Changing a minibinder against an Undibacterium lipoprotein

The target was a lipoprotein from an unclassified Undibacterium, possibly just one domain of it: MKKLICTLTATVLLASCGKVSAPAASDGIASPNMKVPLSLLQLEMACEDVASIIMVSMSNRLRNVDVYKTRSFARSVADSFDTRFPELPADIRLQTRRIYMQTVSDQYLAEQSVIQQQVETFRQYGENQFRDGAIKACKHGLANIPRVKPCLYCS

The starting design was a 68-residue minibinder: MLKEFLVYVARFLASFMKDDPEAEKKAKELAEEIKKAENEEDMNKIADEAMDFFMEYFKKKSKKKKKK

A model of the two together, with the target as the first chain:
Amino acid sequence: MKKLICTLTATVLLASCGKVSAPAASDGIASPNMKVPLSLLQLEMACEDVASIIMVSMSNRLRNVDVYKTRSFARSVADSFDTRFPELPADIRLQTRRIYMQTVSDQYLAEQSVIQQQVETFRQYGENQFRDGAIKACKHGLANIPRVKPCLYCS
Amino acid sequence: MLKEFLVYVARFLASFMKDDPEAEKKAKELAEEIKKAENEEDMNKIADEAMDFFMEYFKKKSKKKKKK
Repeated sequence: MKKLICTLTATVLLASCGKVSAPAASDGIASPNMKVPLSLLQLEMACEDVASIIMVSMSNRLRNVDVYKTRSFARSVADSFDTRFPELPADIRLQTRRIYMQTVSDQYLAEQSVIQQQVETFRQYGENQFRDGAIKACKHGLANIPRVKPCLYCS
Repeated sequence: MLKEFLVYVARFLASFMKDDPEAEKKAKELAEEIKKAENEEDMNKIADEAMDFFMEYFKKKSKKKKKK
């Protein structure tokens, strides 16, 4: 039972990052620097967004809110990323948009009973542990996502 | 249980708005309104209002792209 929060969170984030699969661009043709890892600071910034999207998605699932509205929220967070974090590399925002949308999809594909159990663990373990668990799972998933450096002479 | 979770989510999102004290204040007020809701219908109405506010905040951030 305690594995459910870690499994769901890890499955959601790993499914998103695992579905990234072999990065097609990493095949050396499309991008010369596809495998530059994110820094700890960059991971923390993106994973707070992902944690918020997880929690918003869970609450909206329990309130029976249409997935389209939750996707609109996640899109707005993703589209604002470079303004909120101007010091981060520009290629990060393309990756965060894909991950943020997948995060919503994963929460809406989960069984309603799993979502309720996740919220119940929030009450059992408290706010900080639930948030920190989501961020930790996110950091693990995002650390393996390849980055694409900006092409200086492409548009 | 859902109410407490919604209050926490709203307060967590308010922490994203420290650059705009008016937005942060409104987000915190919406969280308190959720906490004070007396029934599920009122709670959901306020939660919907909060969702619209959060989306508008982030939409405004994306449009400003360092112009100001």

The site was largely helical. Binder helix 1 lay across the target's Met55, Val56 and Phe122, a greasy patch edged by Glu127 and Arg131. Helix 3 ran from the target's Arg63 past Phe73 to Arg84. Every structure here was computed, and every change in binding reflects how a model rated the interface, not a measurement. Each mutant was made from the working design, the best so far, and compared with it. Changed residues are always the binder's, and their partners the target's.

1. F5Y, F16L, D48Y and M51V came first. Phe5 had nestled among Met55, Met58 and Phe122, Phe16 had touched Glu48 and Asp49, Asp48 had paired with Arg63, and Met51 had met Val56 and Phe73. The result was a large predicted loss. The mutant could not be placed reliably, but burying a hydroxyl and removing a salt bridge were plausible costs.

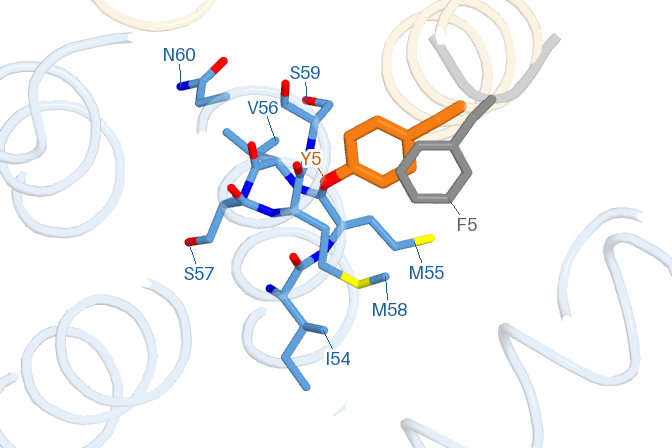
F5Y overlaid on the earlier pose near target Met55, Met58 and Ser59, with the old side chain gray, the new one orange and the target blue. Throughout, dashed lines are the polar contacts of just the one model drawn; the text goes by what most predictions agree on, which may be fewer bonds.

2. F12L, D48E and F58W altered Phe12, which lay against Ala51, Met55 and Arg131, Asp48, the partner of Arg63, and Phe58, which spanned Phe73 to Arg84. Computed binding went down sharply. Leu12 lost Ala51 and Arg131, Glu48 switched to Lys69, and Trp58 reached Asp49. The binder's Leu13 and Met51 both left target Phe73, perhaps displaced by the bulkier tryptophan.

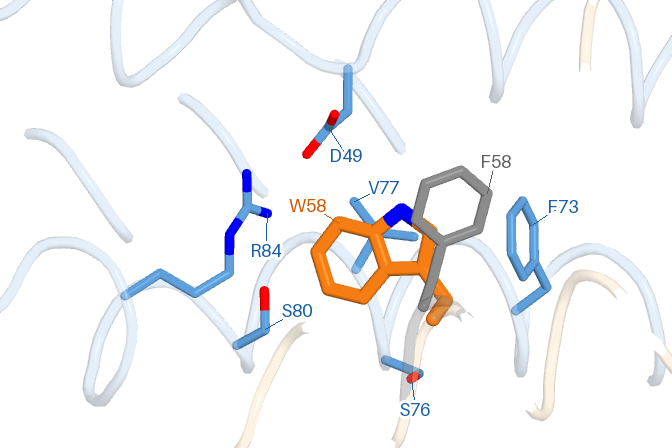
F58W beside target Asp49, Phe73, Val77 and Arg84.

3. Y8R, V9A and K61L replaced Tyr8, which touched Met55, Phe122 and Glu127, Val9, which touched Met55 and Val56, and Lys61, whose backbone hydrogen-bonded to Thr83. The set was predicted to boost binding and became the working design. Arg8 kept Phe122 and formed a salt bridge with Glu127, Ala9 kept Met55, and Leu61 met Arg84. The binder's Phe5 gained Leu62, and its Phe12 gained Glu127 and Phe130. The charge pair and a snugger helix 1 may both have helped, though no change was tested alone.

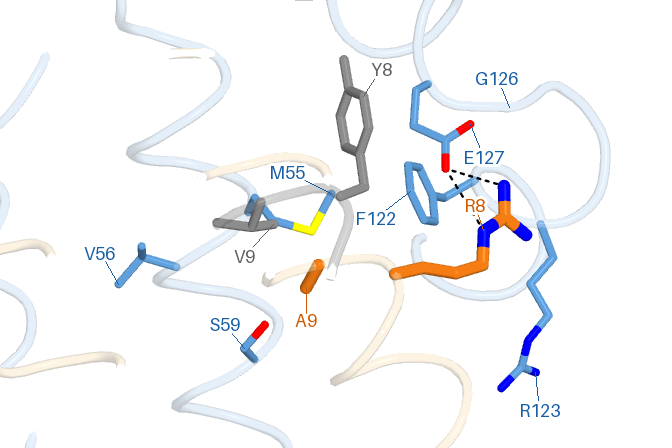
Y8R and V9A near target Met55, Val56, Phe122 and Glu127.

4. L6A, R8V, M55I and S62D took away Leu6 from Ser59 and Arg63, Arg8 from Glu127, the binder's Met55 from Lys69, Ser72 and Phe73, and Ser62 from Ser80 and Thr83. They were predicted to be very damaging. Ala6 only grazed Ser59, Ile55 kept just Phe73, and Asp62 sat near the like-charged Asp79. Val8 could form no salt bridge, and although the binder's Arg11 took over Glu127, that apparently did not offset the thinner packing.

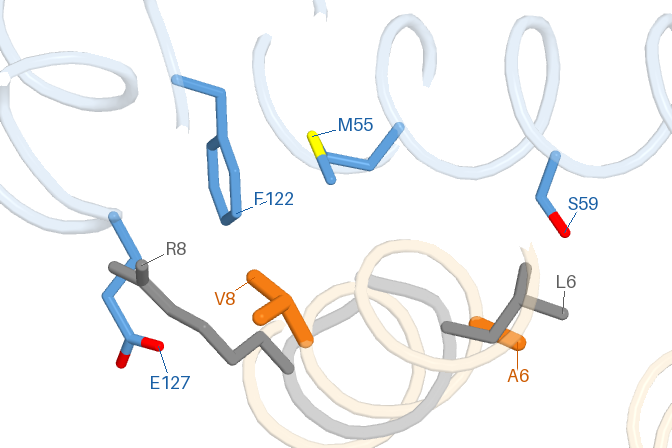
R8V and L6A near target Met55, Ser59, Phe122 and Glu127.

5. In L13Y, A47E and M51Y, the outgoing Leu13 had touched Ser52 and Val56, Ala47 had touched Arg63, and Met51 had touched Val56 and Phe73. Predicted binding fell steeply. Tyr13 hydrogen-bonded to Asp49, Tyr51 did so to Asn60, and Glu47 paired with Arg63. Yet the binder moved, and its Phe5 lost Met58, Ser59 and Leu62. The larger side chains probably bought polar contacts at the expense of buried ones.

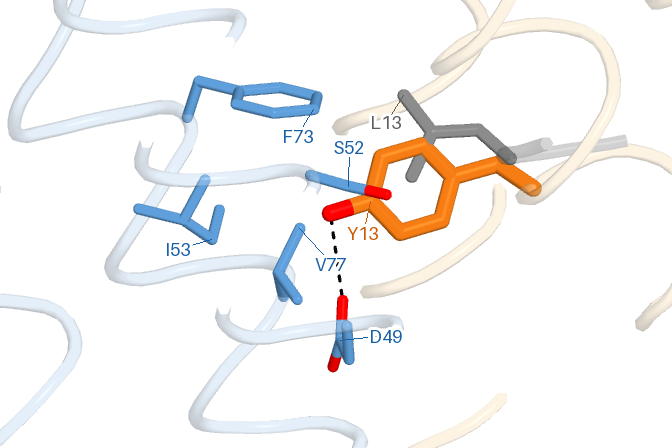
L13Y beside target Asp49, Ser52, Phe73 and Val77.

6. F12L, S62E and K66L involved Phe12, now with five partners including Met55 and Phe130, Ser62, bonded to Ser80 and Thr83, and Lys66, which skimmed Thr83 and Arg84. A large predicted loss followed. Leu12 touched only Ser52, Glu62 approached Asp79, and Leu66 found no lasting partner. Leucine seemed too small to replace the ring, and the neighbouring acids probably repelled.

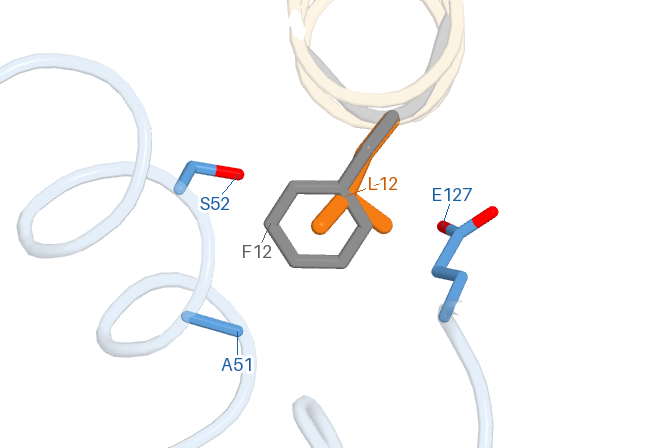
F12L near target Ala51, Ser52 and Glu127.

7. L6F, F12R and M51Y changed Leu6 at Ser59 and Arg63, Phe12 at Met55 and Arg131, and Met51 at Val56 and Phe73. This mutant was predicted to diminish binding greatly, and no dependable complex emerged. Two new rings may have crowded the interface, while Arg12 would have put a positive charge by Arg131.

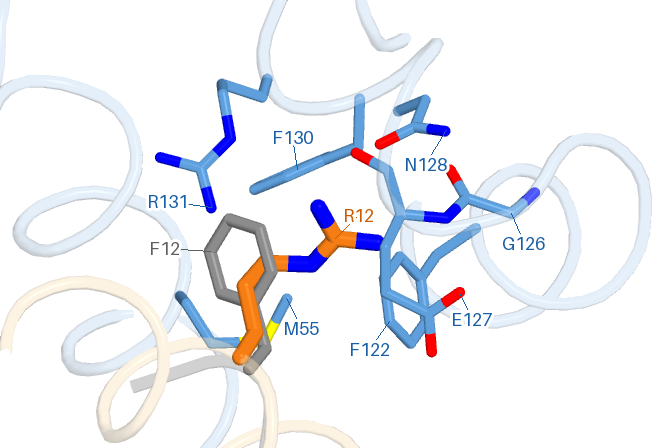
F12R overlaid on the earlier pose near target Met55, Phe130 and Arg131.

8. L6K, R8K and L61W exchanged Leu6 beside Arg63, Arg8 beside Phe122 and Glu127, and Leu61 beside Arg84. Computed binding dropped a long way. The binder's position was uncertain, so contacts offered no explanation, though Lys6 might have repelled Arg63.

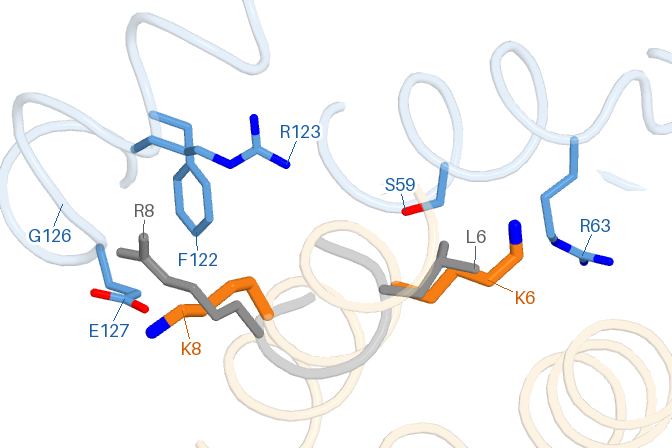
R8K and L6K overlaid on the earlier pose near target Arg63, Phe122 and Glu127.

9. L6V, F12G, M55R and K66V replaced Leu6 at Ser59 and Arg63, Phe12 at Met55 and Phe130, the binder's Met55 at Lys69 and Phe73, and Lys66 at the edge by Thr83. The predicted loss was severe. Val6 and Gly12 only brushed the target, Arg55 kept Ser72 and Phe73 but not Lys69, and Val66 made no regular contact. Glycine likely left a hollow and loosened helix 1.

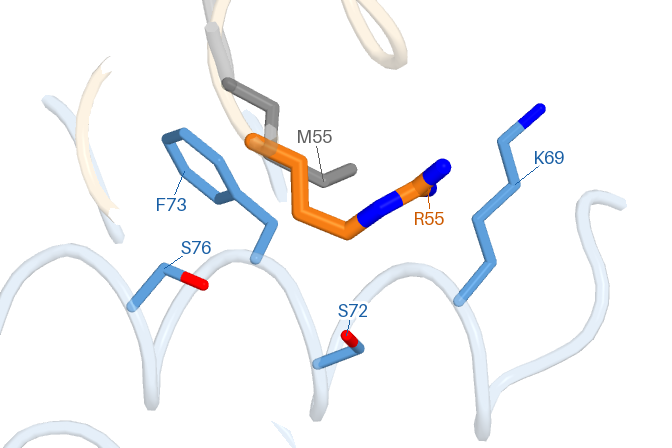
M55R beside target Lys69, Ser72 and Phe73.

10. F5Y, L6S, L13F and K66L altered Phe5 in its pocket, Leu6 at Ser59 and Arg63, Leu13 at Ser52 and Val56, and Lys66 near Arg84. Together they were predicted to be highly damaging. Tyr5 lost Ser59 and Leu62, and the other three new residues had no stable partners. Helix 1 appeared to have lost much of its hydrophobic grip.

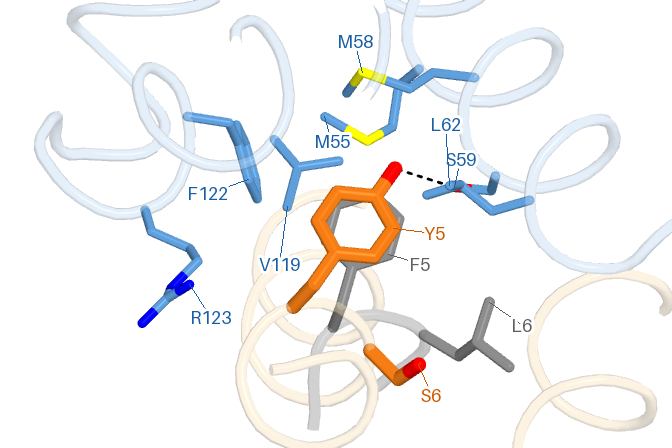
F5Y and L6S near target Met55, Ser59, Leu62 and Phe122.

11. M1P, R8Y, D48N and L61Y acted on Met1, whose backbone bonded to Arg123, Arg8 and Asp48, paired with Glu127 and Arg63 respectively, and Leu61, next to Arg84. Computed binding went far down. Pro1 met Val119 and Tyr61 added Thr83, while Tyr8 hydrogen-bonded to Arg131 and Asn48 to Arg63. Trading two salt bridges for neutral bonds may have been costly, and the binder's Phe16 also lost three partners.

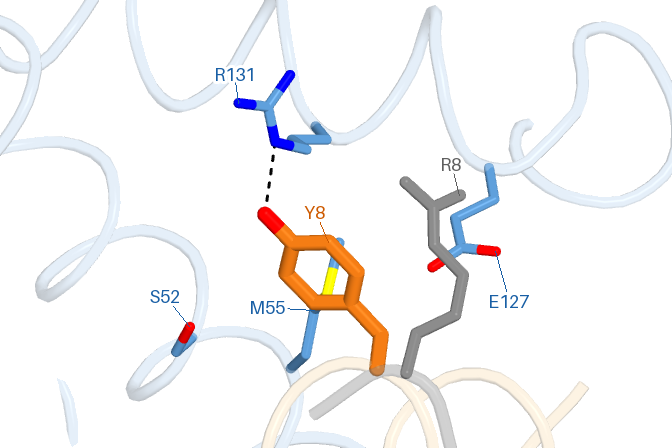
R8Y beside target Met55, Glu127 and Arg131.

12. F5L, F16R, N44R and K66Q changed Phe5 in its pocket, Phe16 against Asp49, Ala51, Ser52 and Arg131, and two residues with only faint contacts, Asn44 at Arg63 and Lys66 at Thr83 and Arg84. The outcome was a predicted loss of moderate size. Leu5 gave up Met55 and Leu62, Arg44 bonded to the backbone of Arg63, and Gln66 stayed clear. Arg16 paired with Glu48 but sat near Arg131, so repulsion and an underfilled pocket may have outweighed the new bonds.

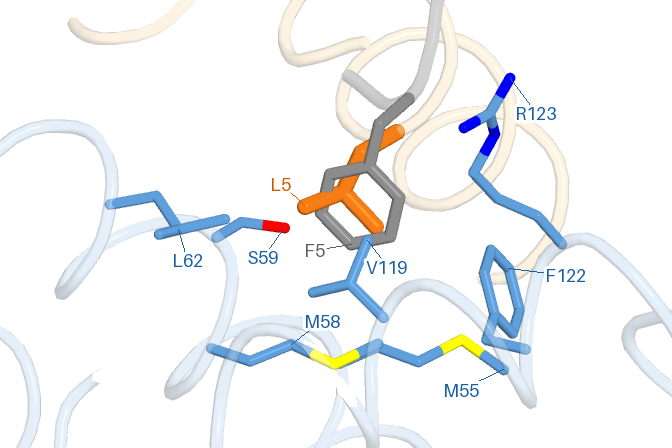
F5L among target Met55, Met58, Leu62 and Phe122.

13. F12M, A47K and L61Y replaced Phe12 at Met55 and Phe130, Ala47 at Arg63, and Leu61 at Arg84. Predicted binding was greatly diminished, and the model settled on no trustworthy arrangement. Methionine lacks a broad flat face, and Lys47 may have been repelled by Arg63.

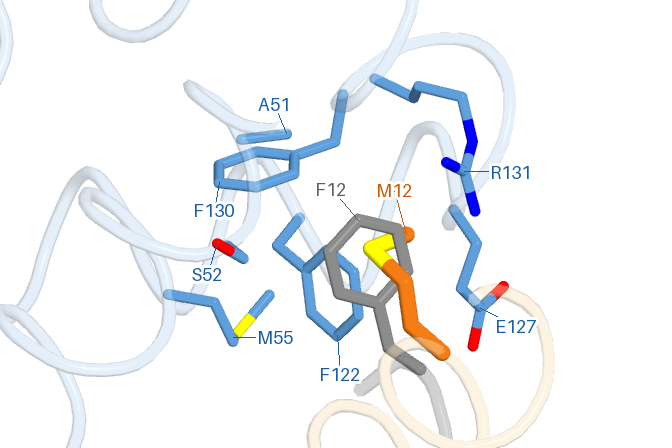
F12M overlaid on the earlier pose near target Ala51, Met55, Phe130 and Arg131.

14. N44F, A47G, F58D and L61V all fell in helix 3, where Asn44 and Ala47 had faced Arg63, Phe58 had covered Phe73, Ser76 and Val77, and Leu61 had met Arg84. They brought a heavy predicted loss. The docking was unreliable, but aspartate would suit that greasy surface poorly, and glycine tends to weaken helices.

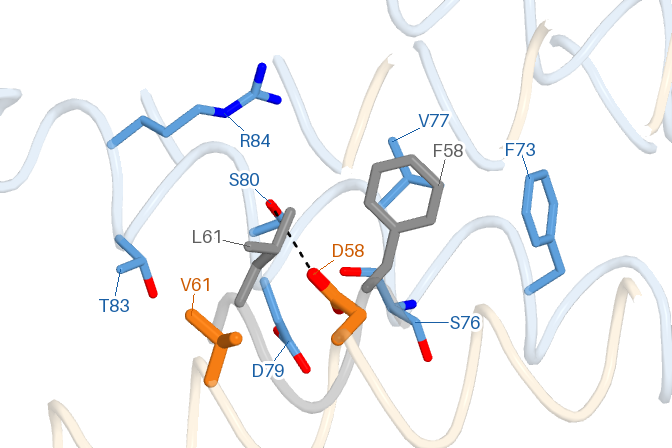
F58D and L61V near target Phe73, Val77, Thr83 and Arg84.

15. F5L, R8H, N44G and A47K altered Phe5 in its pocket, Arg8 at Glu127, and Asn44 and Ala47 at Arg63. Computed binding fell substantially. The binder slid, carrying Leu5 from Met58 and Leu62 toward Glu127 and Phe130. His8 made only a hydrogen bond in place of the salt bridge, Gly44 grazed Arg63, and Lys47 bonded to Asn60 close to Arg63's charge. Weaker anchoring and repulsion could explain the slide.

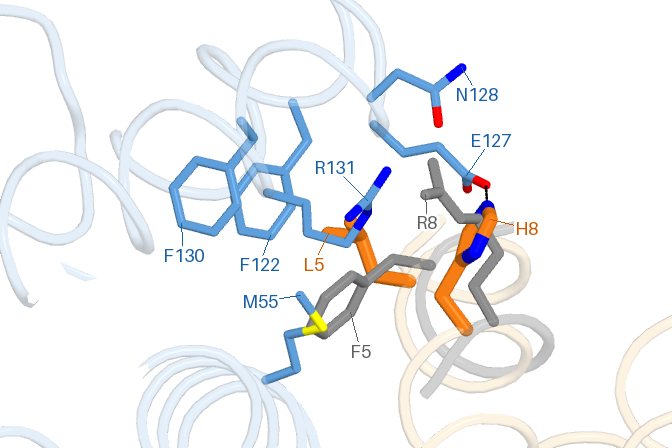
F5L and R8H near target Met55, Phe122, Glu127 and Phe130.

16. L6D, R8H, N44K and M55R replaced Leu6 and Asn44 near Arg63, Arg8 at Glu127, and the binder's Met55 at Lys69 and Phe73. The prediction was for much weaker binding, with no credible placement. Two greasy contacts had become charged, and the new basic residues may have been unwelcome near Arg63 and Lys69.

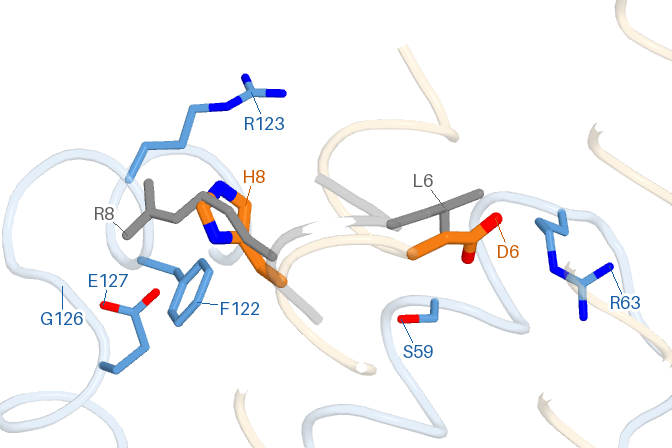
R8H and L6D overlaid on the earlier pose near target Ser59, Arg63 and Glu127.

17. E4Q, A9I and S15T changed Glu4, which skimmed Arg123, Ala9, which touched Met55, and Ser15, which hydrogen-bonded to Arg131. These were predicted to be strongly damaging. Gln4 and Thr15 lost their partners. Ile9 kept target Met55, but the binder's Phe5 lost it, suggesting that the extra bulk propped helix 1 away.

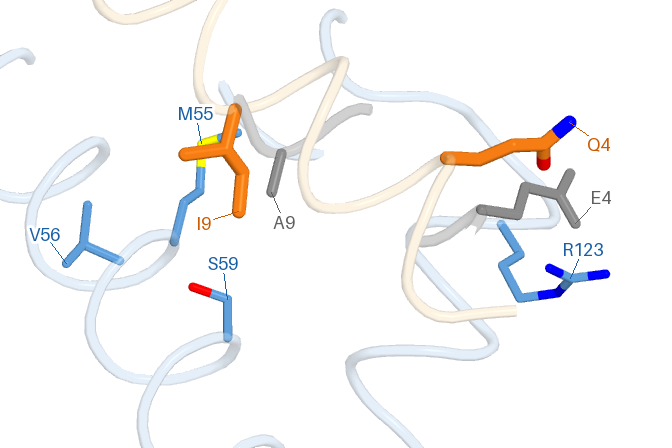
A9I and E4Q near target Met55, Val56 and Arg123.

18. K26R, M51I, F58L and S62A involved Lys26, away from the interface in helix 2, Met51 at Val56 and Phe73, Phe58 at Phe73, Ser76 and Val77, and Ser62 at Ser80 and Thr83. Computed binding went up, and this became the working design. Arg26 remained without a partner, Ile51 kept both of methionine's, Leu58 touched Val77 and bonded through its backbone to Ser80, and Ala62 met Thr83. The binder's Arg8 also gained a bond to the backbone of Phe122. Compact side chains on helix 3 may have let both helices settle, though the credit could not be divided.

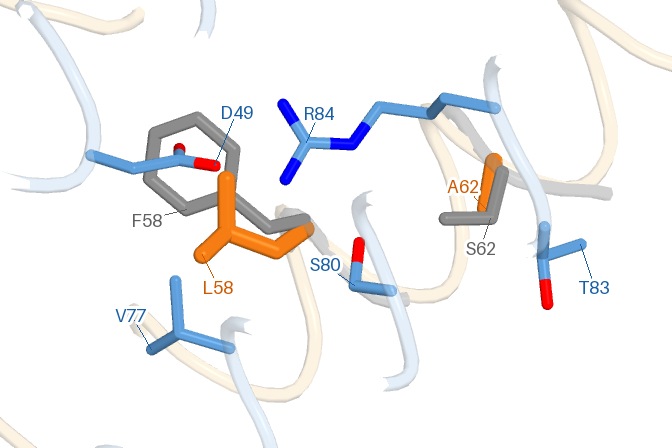
F58L and S62A near target Val77, Ser80, Thr83 and Arg84.

The best design overall, with a confidently predicted interface, carried Y8R, V9A, K26R, M51I, F58L, K61L and S62A: MLKEFLVRAARFLASFMKDDPEAEKRAKELAEEIKKAENEEDMNKIADEAIDFFMEYLKKLAKKKKKK

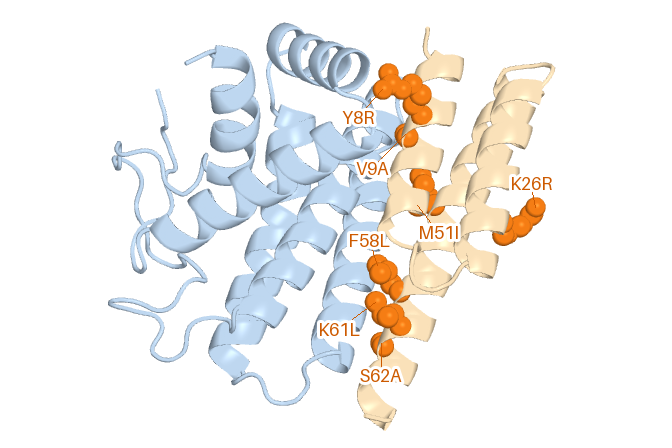
The final complex, with the target pale blue, the binder pale orange and side chains that differ from the start as orange spheres.

Because changes always came in groups, the preferences at single positions remained inferences. On helix 1, the predictions favored phenylalanine at binder position 5, in the pocket of target Met55, Met58, Leu62, Val119 and Phe122, and at position 12, against Met55, Phe130 and Arg131. They favored Leu6, Leu13 and Phe16 around these anchors, a small residue at 9, Arg8 pairing with target Glu127, and Ser15 bonding to target Arg131.

On helix 3, they favored Asp48 between the target's Arg63 and Lys69, and a small Ala47 next to it. Medium-sized hydrophobic residues at binder positions 51, 55 and 58 covered target Val56, Phe73 and Val77, with alanine at 62 against Thr83.

The predictions went against shrinking the two phenylalanine anchors or making them polar, and against tyrosine or tryptophan at binder positions 13, 51, 58 and 61. They also disfavored positive charges beside the target's Arg63 or Arg131, and acids beside its Asp79. New polar bonds did not appear to repay lost hydrophobic packing.